# Swapping side chains on a minibinder for a KWG repeat protein

The starting design is a 76-residue minibinder that lays its first strand alongside a strand of its target, a KWG repeat protein from Brevibacillus (possibly a single domain of it).

Target: MIKPQFDQANKFVNRIAKVMINGKVAYINEKGKVLLKTAYTEAGDFHQGLAWILSNGKVGYIDTKGKLVIKPRFEPDYGMDTSAGDFQSNGLAPALLNGKWGFINKKGVWVIKPQFAWVRSISPAGFAVVGVQ

Starting design: SSSIEAYLLIVLGDRILLANVDPDEPSGKLRVYEYDPDLPPGEWEEYELDDFTEAEQARIEAVYEAYLAEEAEAAQ

Modelled complex:
């Protein structure tokens, strides 16, 4: 049972929920045990073992132990879709660079080079729709 | 000027497919393009669903059906 002492509670994704503790992102299990505290003020839920984080104005990715796996180098989405950078069941995540969207693998390597005008990730199904100009 | 067309991204093993999802044409045929990093979008190879194996067709159709379900829910 989640106790109300967390600053913000979100839905569980793969039995891990993102919460805020003193303005920093942390992750809890279904019993409310803190699994990971981070120093990041903005981060996503874990999908496919990775979560996006915002550091110094750039997006990177951490694993469930908080290890930085993909160092920050992608642009944040200033729109409103906070799930846009989540890894999908196909092992890819949308990533923004130089104003265009592409898709990276779990090592941060482009599988689809930046070229799409927009991306819409369909969670929890893990599909994406892309805008082509 | 140009318009922005929407495509459903479909991963088949190491192949990347883009299916045109035209909101104005609920047509019977799903038109699929294969992403090639060396080609611009207008030059990607076009396939019809029948060009794929039965297993691949089932995967493409499953992704498309999931997309349609999400679109129907969003329209409520």
């Amino acid at each position: 049972m989640i106790k109300p002492q967390f600053d913000q509670a979100n839905k569980f994704v793969n039995r891990i929920a993102k919460v805020m503790i003193n303005g920093k992102v942390a992750y809890i299990n279904e019993k409310g045990k803190v699994l990971l505290k981070t120093a990041y003020t903005e981060a996503g839920d874990f999908h496919q073992g990775l979560a996006w984080i915002l550091s110094n104005g750039k997006v990177g990715y951490i694993d469930t132990k908080g290890k930085l796996v993909i160092k920050p180098r992608f642009e944040p989405d200033y729109g409103m879709d906070t799930s846009a950078g989540d890894f999908q069941s196909n092992g890819l995540a949308p990533a923004l660079l130089n104003g265009k969207w592409g898709f990276i693998n779990k090592k941060g390597v482009w599988v689809i080079k930046p070229q799409f005008a927009w991306v819409r990730s369909i969670s929890p199904a893990g599909f994406a729709v892309v805008g082509v100009q | 000027s140009s318009s922005i067309e929407a495509y459903l991204l479909i991963v088949l093993g190491d192949r990347i497919l883009l299916a045109n999802v035209d909101p104005d044409e609920p047509s019977g045929k799903l038109r699929v393009y294969e992403y090639d990093p060396d080609l611009p979008p207008g030059e990607w190879e076009e396939y019809e669903l029948d060009d794929f194996t039965e297993a691949e067709q089932a995967r493409i159709e499953a992704v498309y059906e999931a997309y349609l379900a999400e679109e129907a829910e969003a329209a409520q």

Binder Glu5, Tyr7 and Leu9 form backbone hydrogen bonds with target Val132, Val130 and Ala128. The binder's helix covers target Ile122, Phe127 and Val129, while its second strand meets target Val111, Ile112 and Phe116.

All structures and outcomes here come from computation, not measurement. Each variant is compared with its parent, the best design so far.

## Y7V/E70K

Q: Is Y7V/E70K beneficial, detrimental or neutral?

A: It is predicted to be strongly detrimental. Binder Val7 keeps the backbone bond, but its shorter side chain rests on target Val130 instead of Val132. Binder Lys70 reverses a charge and trades packing against target Ile122 for a bond to its backbone. Losing the ring's reach may matter, though either swap could be responsible.

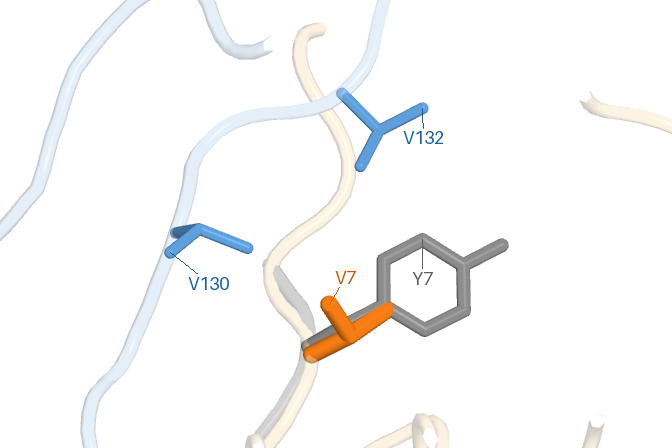
Y7V beside target Val130 and Val132, with the old side chain gray, the new one orange and target residues blue. Here and below, any dashes link polar atoms that lie close in one sampled model; only those that persist from model to model count as bonds in the text.

## E5D/I16L

Q: Will the target be bound less tightly after E5D/I16L?

A: Yes, less tightly in the model. Binder Asp5 still pairs with target Val132, and binder Leu16 still meets target Val111 and Ile112. Binder Ile4 slips off target Ala117 and Val132, but the contacts offer no clear explanation.

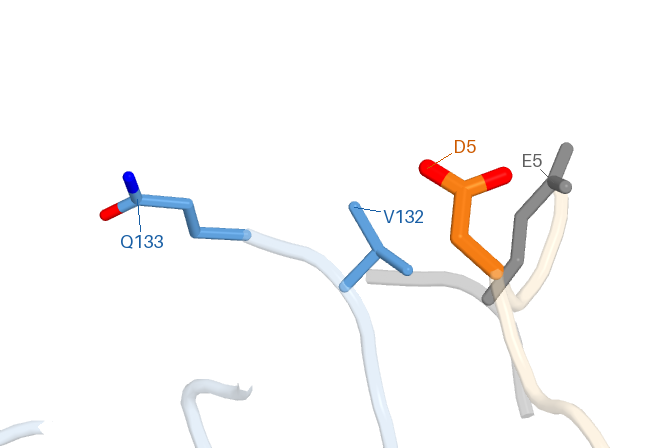
E5D beside target Val132 and Gln133.

## V11R/V63I

Q: Weaker or stronger: the binder with V11R/V63I?

A: Weaker, by prediction. Where binder Val11 rests against target Asn90, arginine bonds to that residue's backbone and reaches target Leu92. Binder Ile63 stays on target Phe127, while binder Ala66 leaves it. The added bulk may unsettle the helix, but neither swap is tested alone.

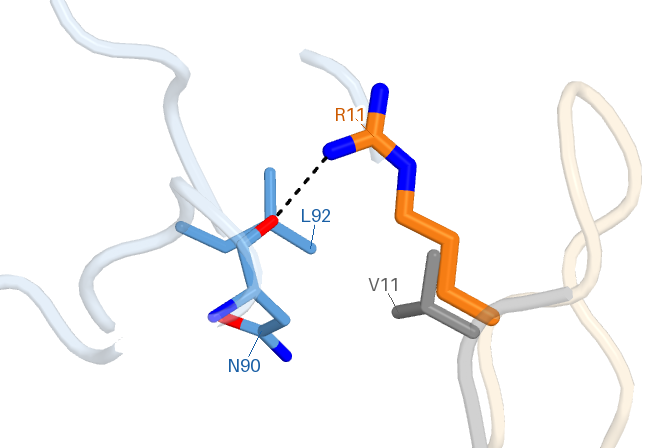
V11R beside target Asn90 and Leu92.

## I16M/E71Y

Q: Is binding lower or higher after I16M/E71Y?

A: Predicted binding is much lower. Binder Met16 keeps target Val111 but exchanges Ile112 for Leu92. Binder Tyr71 gives up glutamate's salt bridge to target Arg120 and finds no lasting partner. Binder Ile4 also loses much of its packing, so several losses may add up.

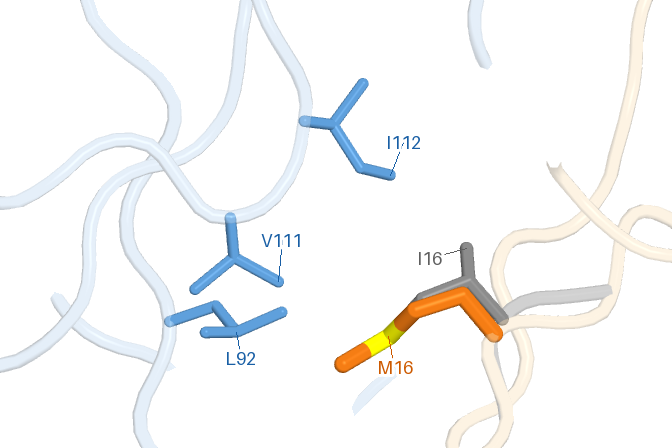
I16M beside target Leu92, Val111 and Ile112.

## E5R/Y33L

Q: Is E5R/Y33L likely to harm binding?

A: No, it is predicted to help, and this variant becomes the parent. Binder Arg5 makes the same backbone bond to target Val132 as glutamate, and binder position 33 has no stable target contact before or after. Binder Pro37 gains packing on target Lys113, while binder Tyr35 loses its hydrogen bond to target Gln115. These contacts hardly explain the gain, which might reflect charge or the binder's own fold.

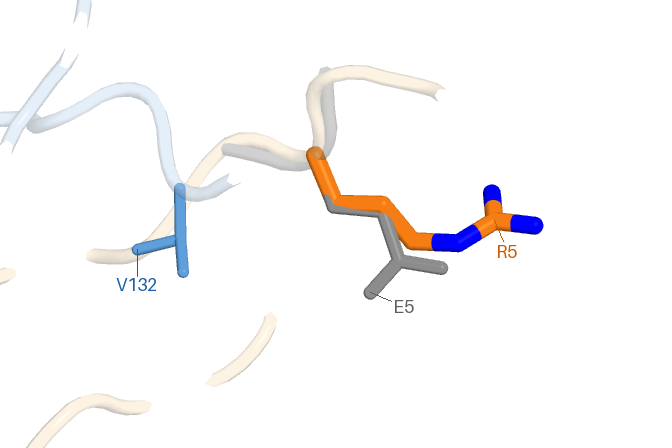
E5R beside target Val132.

## V63I/Y67T

Q: Judge the V63I/Y67T variant: does binding drop?

A: Yes, modelled binding drops. Binder Tyr67 lies across target Ile122 and Val129, which the small threonine only grazes. Binder Ile63 retains target Phe127. Uncovering this hydrophobic patch is a plausible cost, although V63I appears in an earlier setback too.

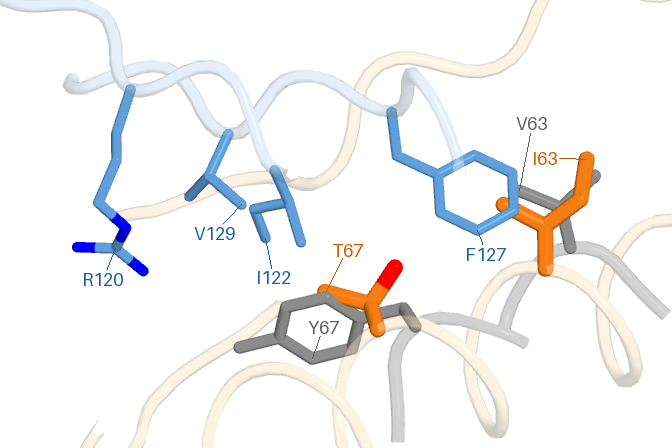
Y67T and V63I beside target Arg120, Ile122, Phe127 and Val129.

## R5I/W44L

Q: Which label fits R5I/W44L: beneficial, detrimental or neutral?

A: Detrimental, by a large computed margin. Binder Ile5 preserves the backbone bond to target Val132, but binder Leu44 loses tryptophan's contact with target Gln115. Nearby, binder Pro41 comes off target Val132. The broad ring may help seat this loop, though removing arginine could also matter.

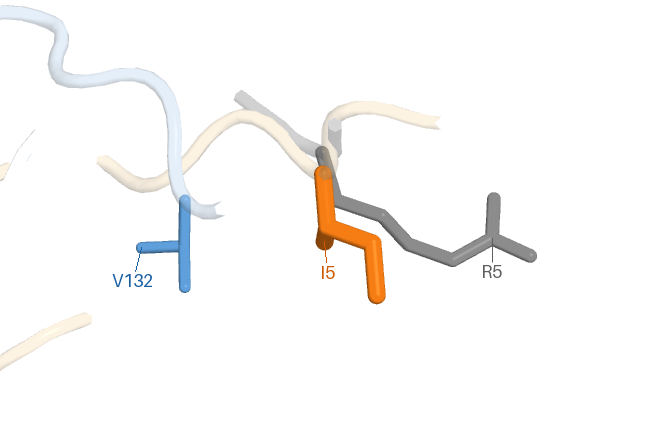
R5I beside target Val132.

## L18F/W44F

Q: Does L18F/W44F loosen the hold on the target?

A: Yes, a looser hold is expected. Binder Phe18 keeps leucine's contact with target Phe116 and adds Val130. Binder Phe44, however, only brushes target Gln115, and binder Pro37 and Pro41 lose contacts. Extra hydrophobic contact on the strand apparently fails to offset a less settled loop.

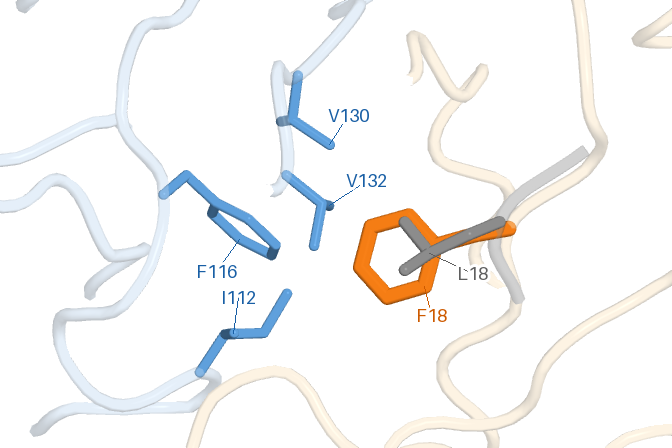
L18F beside target Ile112, Phe116, Val130 and Val132.

## R5P/Y35T

Q: Is the binder weaker or stronger with R5P/Y35T?

A: Far weaker, as modelled. Proline has no backbone amide hydrogen to donate, and binder Pro5 loses the pairing with target Val132. Binder Thr35 still touches target Ile112 but gives up tyrosine's packing on target Gln115 and its bond to the target's Lys113 backbone. Both a frayed strand and a shortened loop anchor may contribute.

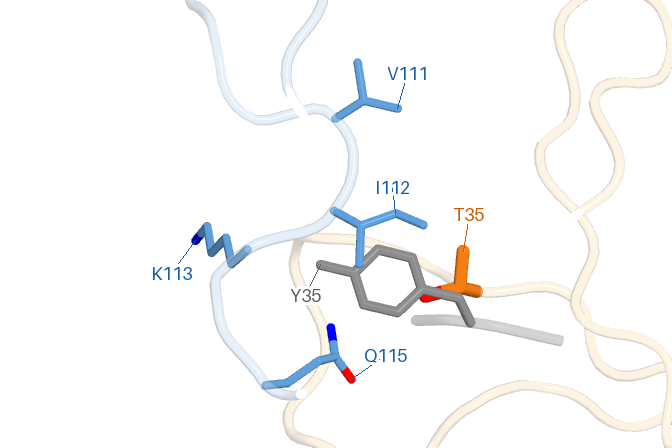
Y35T beside target Val111, Ile112, Lys113 and Gln115.

## L9Y/G42S

Q: Does L9Y/G42S leave binding lower or higher?

A: Higher in the prediction, so both swaps join the parent. Binder Tyr9 keeps leucine's contacts with target Phe103, Ile112 and Ala128, adds packing on target Gln88 and Phe127, and hydrogen-bonds to target Gln88 and Asn90. A ring tipped with a hydroxyl seems well suited to this hydrophobic site with a polar rim.

On the helix, binder Glu70 and Glu71 gain hydrogen bonds to target Ser123 and Ser121. Binder position 42 has no persistent target contact as glycine or serine, but its share of the gain cannot be separated out.

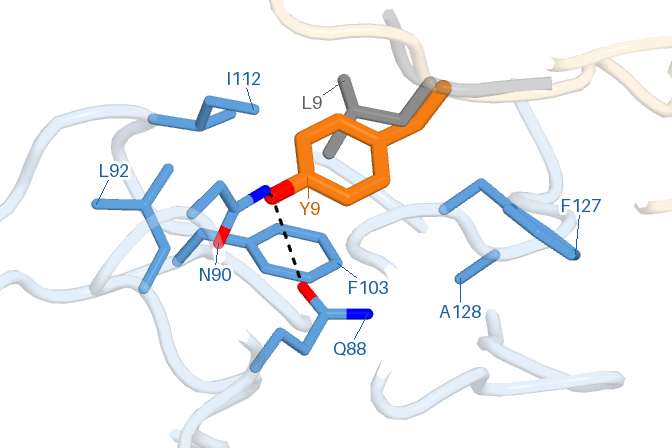
L9Y among target Gln88, Asn90, Phe103, Ile112, Phe127 and Ala128.

## R5Q/Y35F

Q: Should R5Q/Y35F be expected to hurt binding?

A: Yes, the predicted harm is severe. The variant cannot be placed reliably on the target, so its contacts are unknown. Binder Phe35 lacks the hydroxyl that presumably bonds to the target's Lys113 backbone, and binder Gln5 removes a positive charge. Either loss could matter.

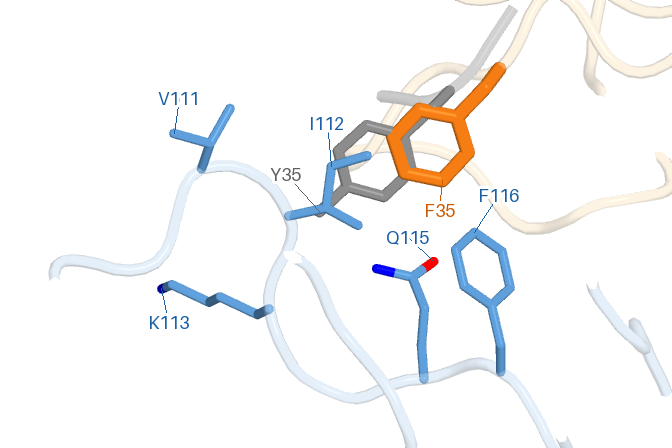
Y35F beside target Val111, Ile112, Lys113, Gln115 and Phe116.

## I4Y/D38Y

Q: Consider I4Y/D38Y: does binding fall?

A: Yes, computed binding falls. Binder Tyr4 keeps target Trp118 and Gln133 and gains Ala117, but loses isoleucine's contacts with target Gly131 and Val132. Binder Tyr38 loses aspartate's faint touch on target Lys113, and binder Tyr9 leaves target Ile112. Compact isoleucine may fit the strand's end better than a ring.

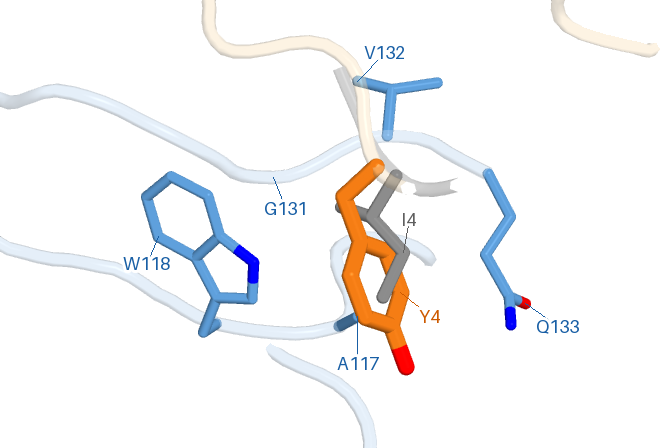
I4Y beside target Ala117, Trp118, Gly131, Val132 and Gln133.

## L18G/E71R

Q: Beneficial, detrimental or neutral: which describes L18G/E71R?

A: Highly detrimental in the model, with no dependable bound arrangement. Binder Gly18 removes the side chain that meets target Phe116 and may destabilize its own strand. Binder Arg71 reverses the charge of the glutamate that bonds to target Ser121, next to the positive target Arg120. Both are plausible costs, judging from the parent's contacts.

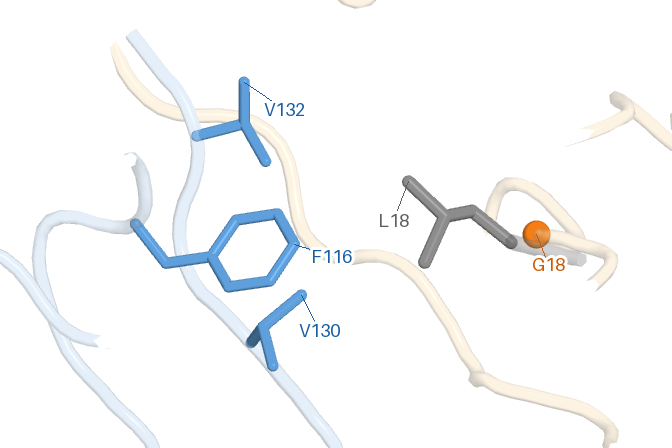
L18G beside target Phe116, Val130 and Val132.

## S3Y/Y35W

Q: Will S3Y/Y35W leave the target less tightly bound?

A: Yes, far less tightly by prediction, and the binder's placement becomes uncertain. In the parent, binder Ser3 only skims target Val132 and Gln133, whereas binder Tyr35 engages target Ile112 and Lys113. Tryptophan is bulkier and lacks the hydroxyl, so it may fit poorly there, although S3Y could contribute.

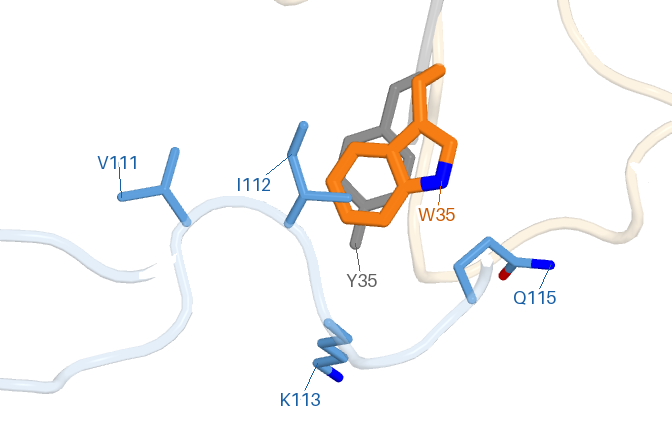
Y35W, with the variant laid onto the parent's pose, beside target Val111, Ile112, Lys113 and Gln115.

## Y9F/E70V

Q: Does Y9F/E70V make a weaker or a stronger binder?

A: A much weaker one is predicted. Binder Phe9 keeps the backbone pairing and much of the hydrophobic packing, but loses the hydrogen bonds to target Gln88 and Asn90. Binder Val70 leaves target Ser123 and Phe127 for Ile122, and binder Glu71 loses its bond to target Ser121. This suggests that the polar contacts matter, without showing which matters most.

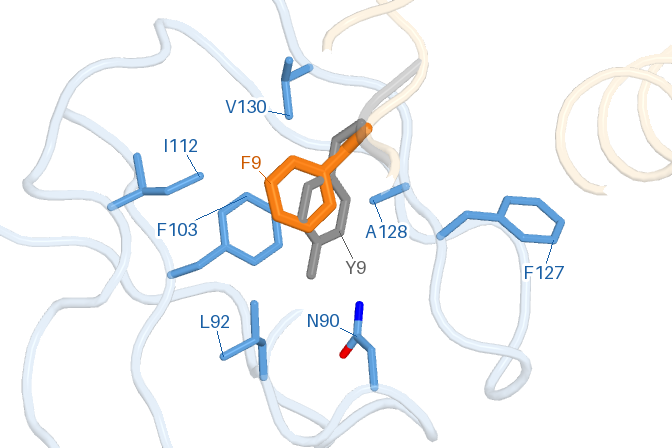
Y9F among target Asn90, Leu92, Phe103, Ile112, Phe127 and Ala128.

## V11M/V63K

Q: Lower or higher: binding after V11M/V63K?

A: Much lower, as computed. Binder Met11, like valine, makes only glancing contact near target Leu92. Binder Lys63 still meets target Phe127, but binder Tyr9 and Tyr67 both lose that ring, and binder Glu70 loses its bond to target Ser123. A long, charged side chain may disrupt this hydrophobic cluster.

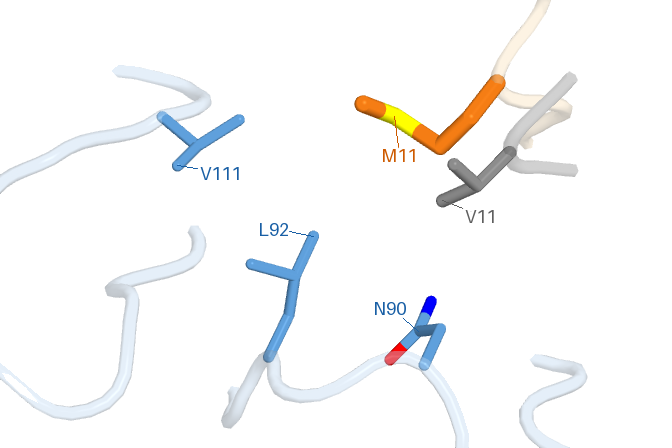
V11M beside target Asn90, Leu92 and Val111.

## The resulting design

The best design carries E5R/L9Y/Y33L/G42S. Its interface is modelled with confidence, and its predicted binding is far better than the starting design's.

Final sequence: SSSIRAYLYIVLGDRILLANVDPDEPSGKLRVLEYDPDLPPSEWEEYELDDFTEAEQARIEAVYEAYLAEEAEAAQ

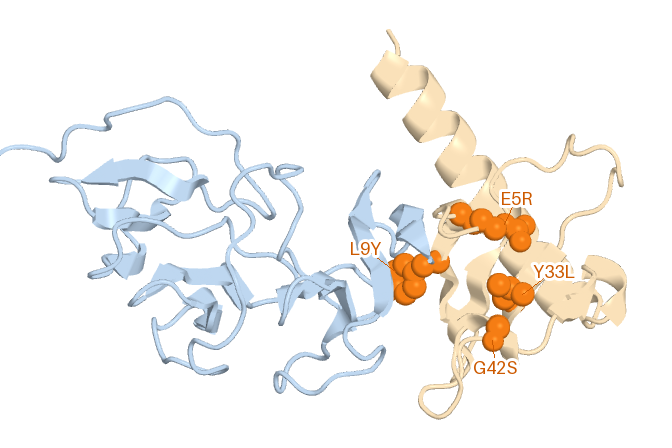
The whole final complex, with the target pale blue, the binder pale orange and side chains that differ from the start as orange spheres.

## What this target wants from a binder

Because the swaps come in pairs, preferences at single positions are inferences. The predictions favor unbroken backbone pairing from binder positions 5, 7 and 9 to target Val132, Val130 and Ala128, with arginine at 5 and tyrosine at 7. They also favor tyrosine where packing and hydrogen bonding combine: binder Tyr9 reaches target Gln88 and Asn90, and binder Tyr35 spans target Ile112 and Lys113.

Around these, the favored binder keeps aliphatic Ile4, Ile16 and Leu18 against hydrophobic target residues, and the large Trp44 against target Gln115. Its helix sets compact Val63 and aromatic Tyr67 on target Phe127, and offers Glu70 and Glu71 to target Ser123 and Ser121.

The predictions argue against proline in the pairing strand, glycine at binder position 18, replacing the interface tyrosines or those helix glutamates, shrinking binder Trp44, and enlarging binder Val11 and Val63 together.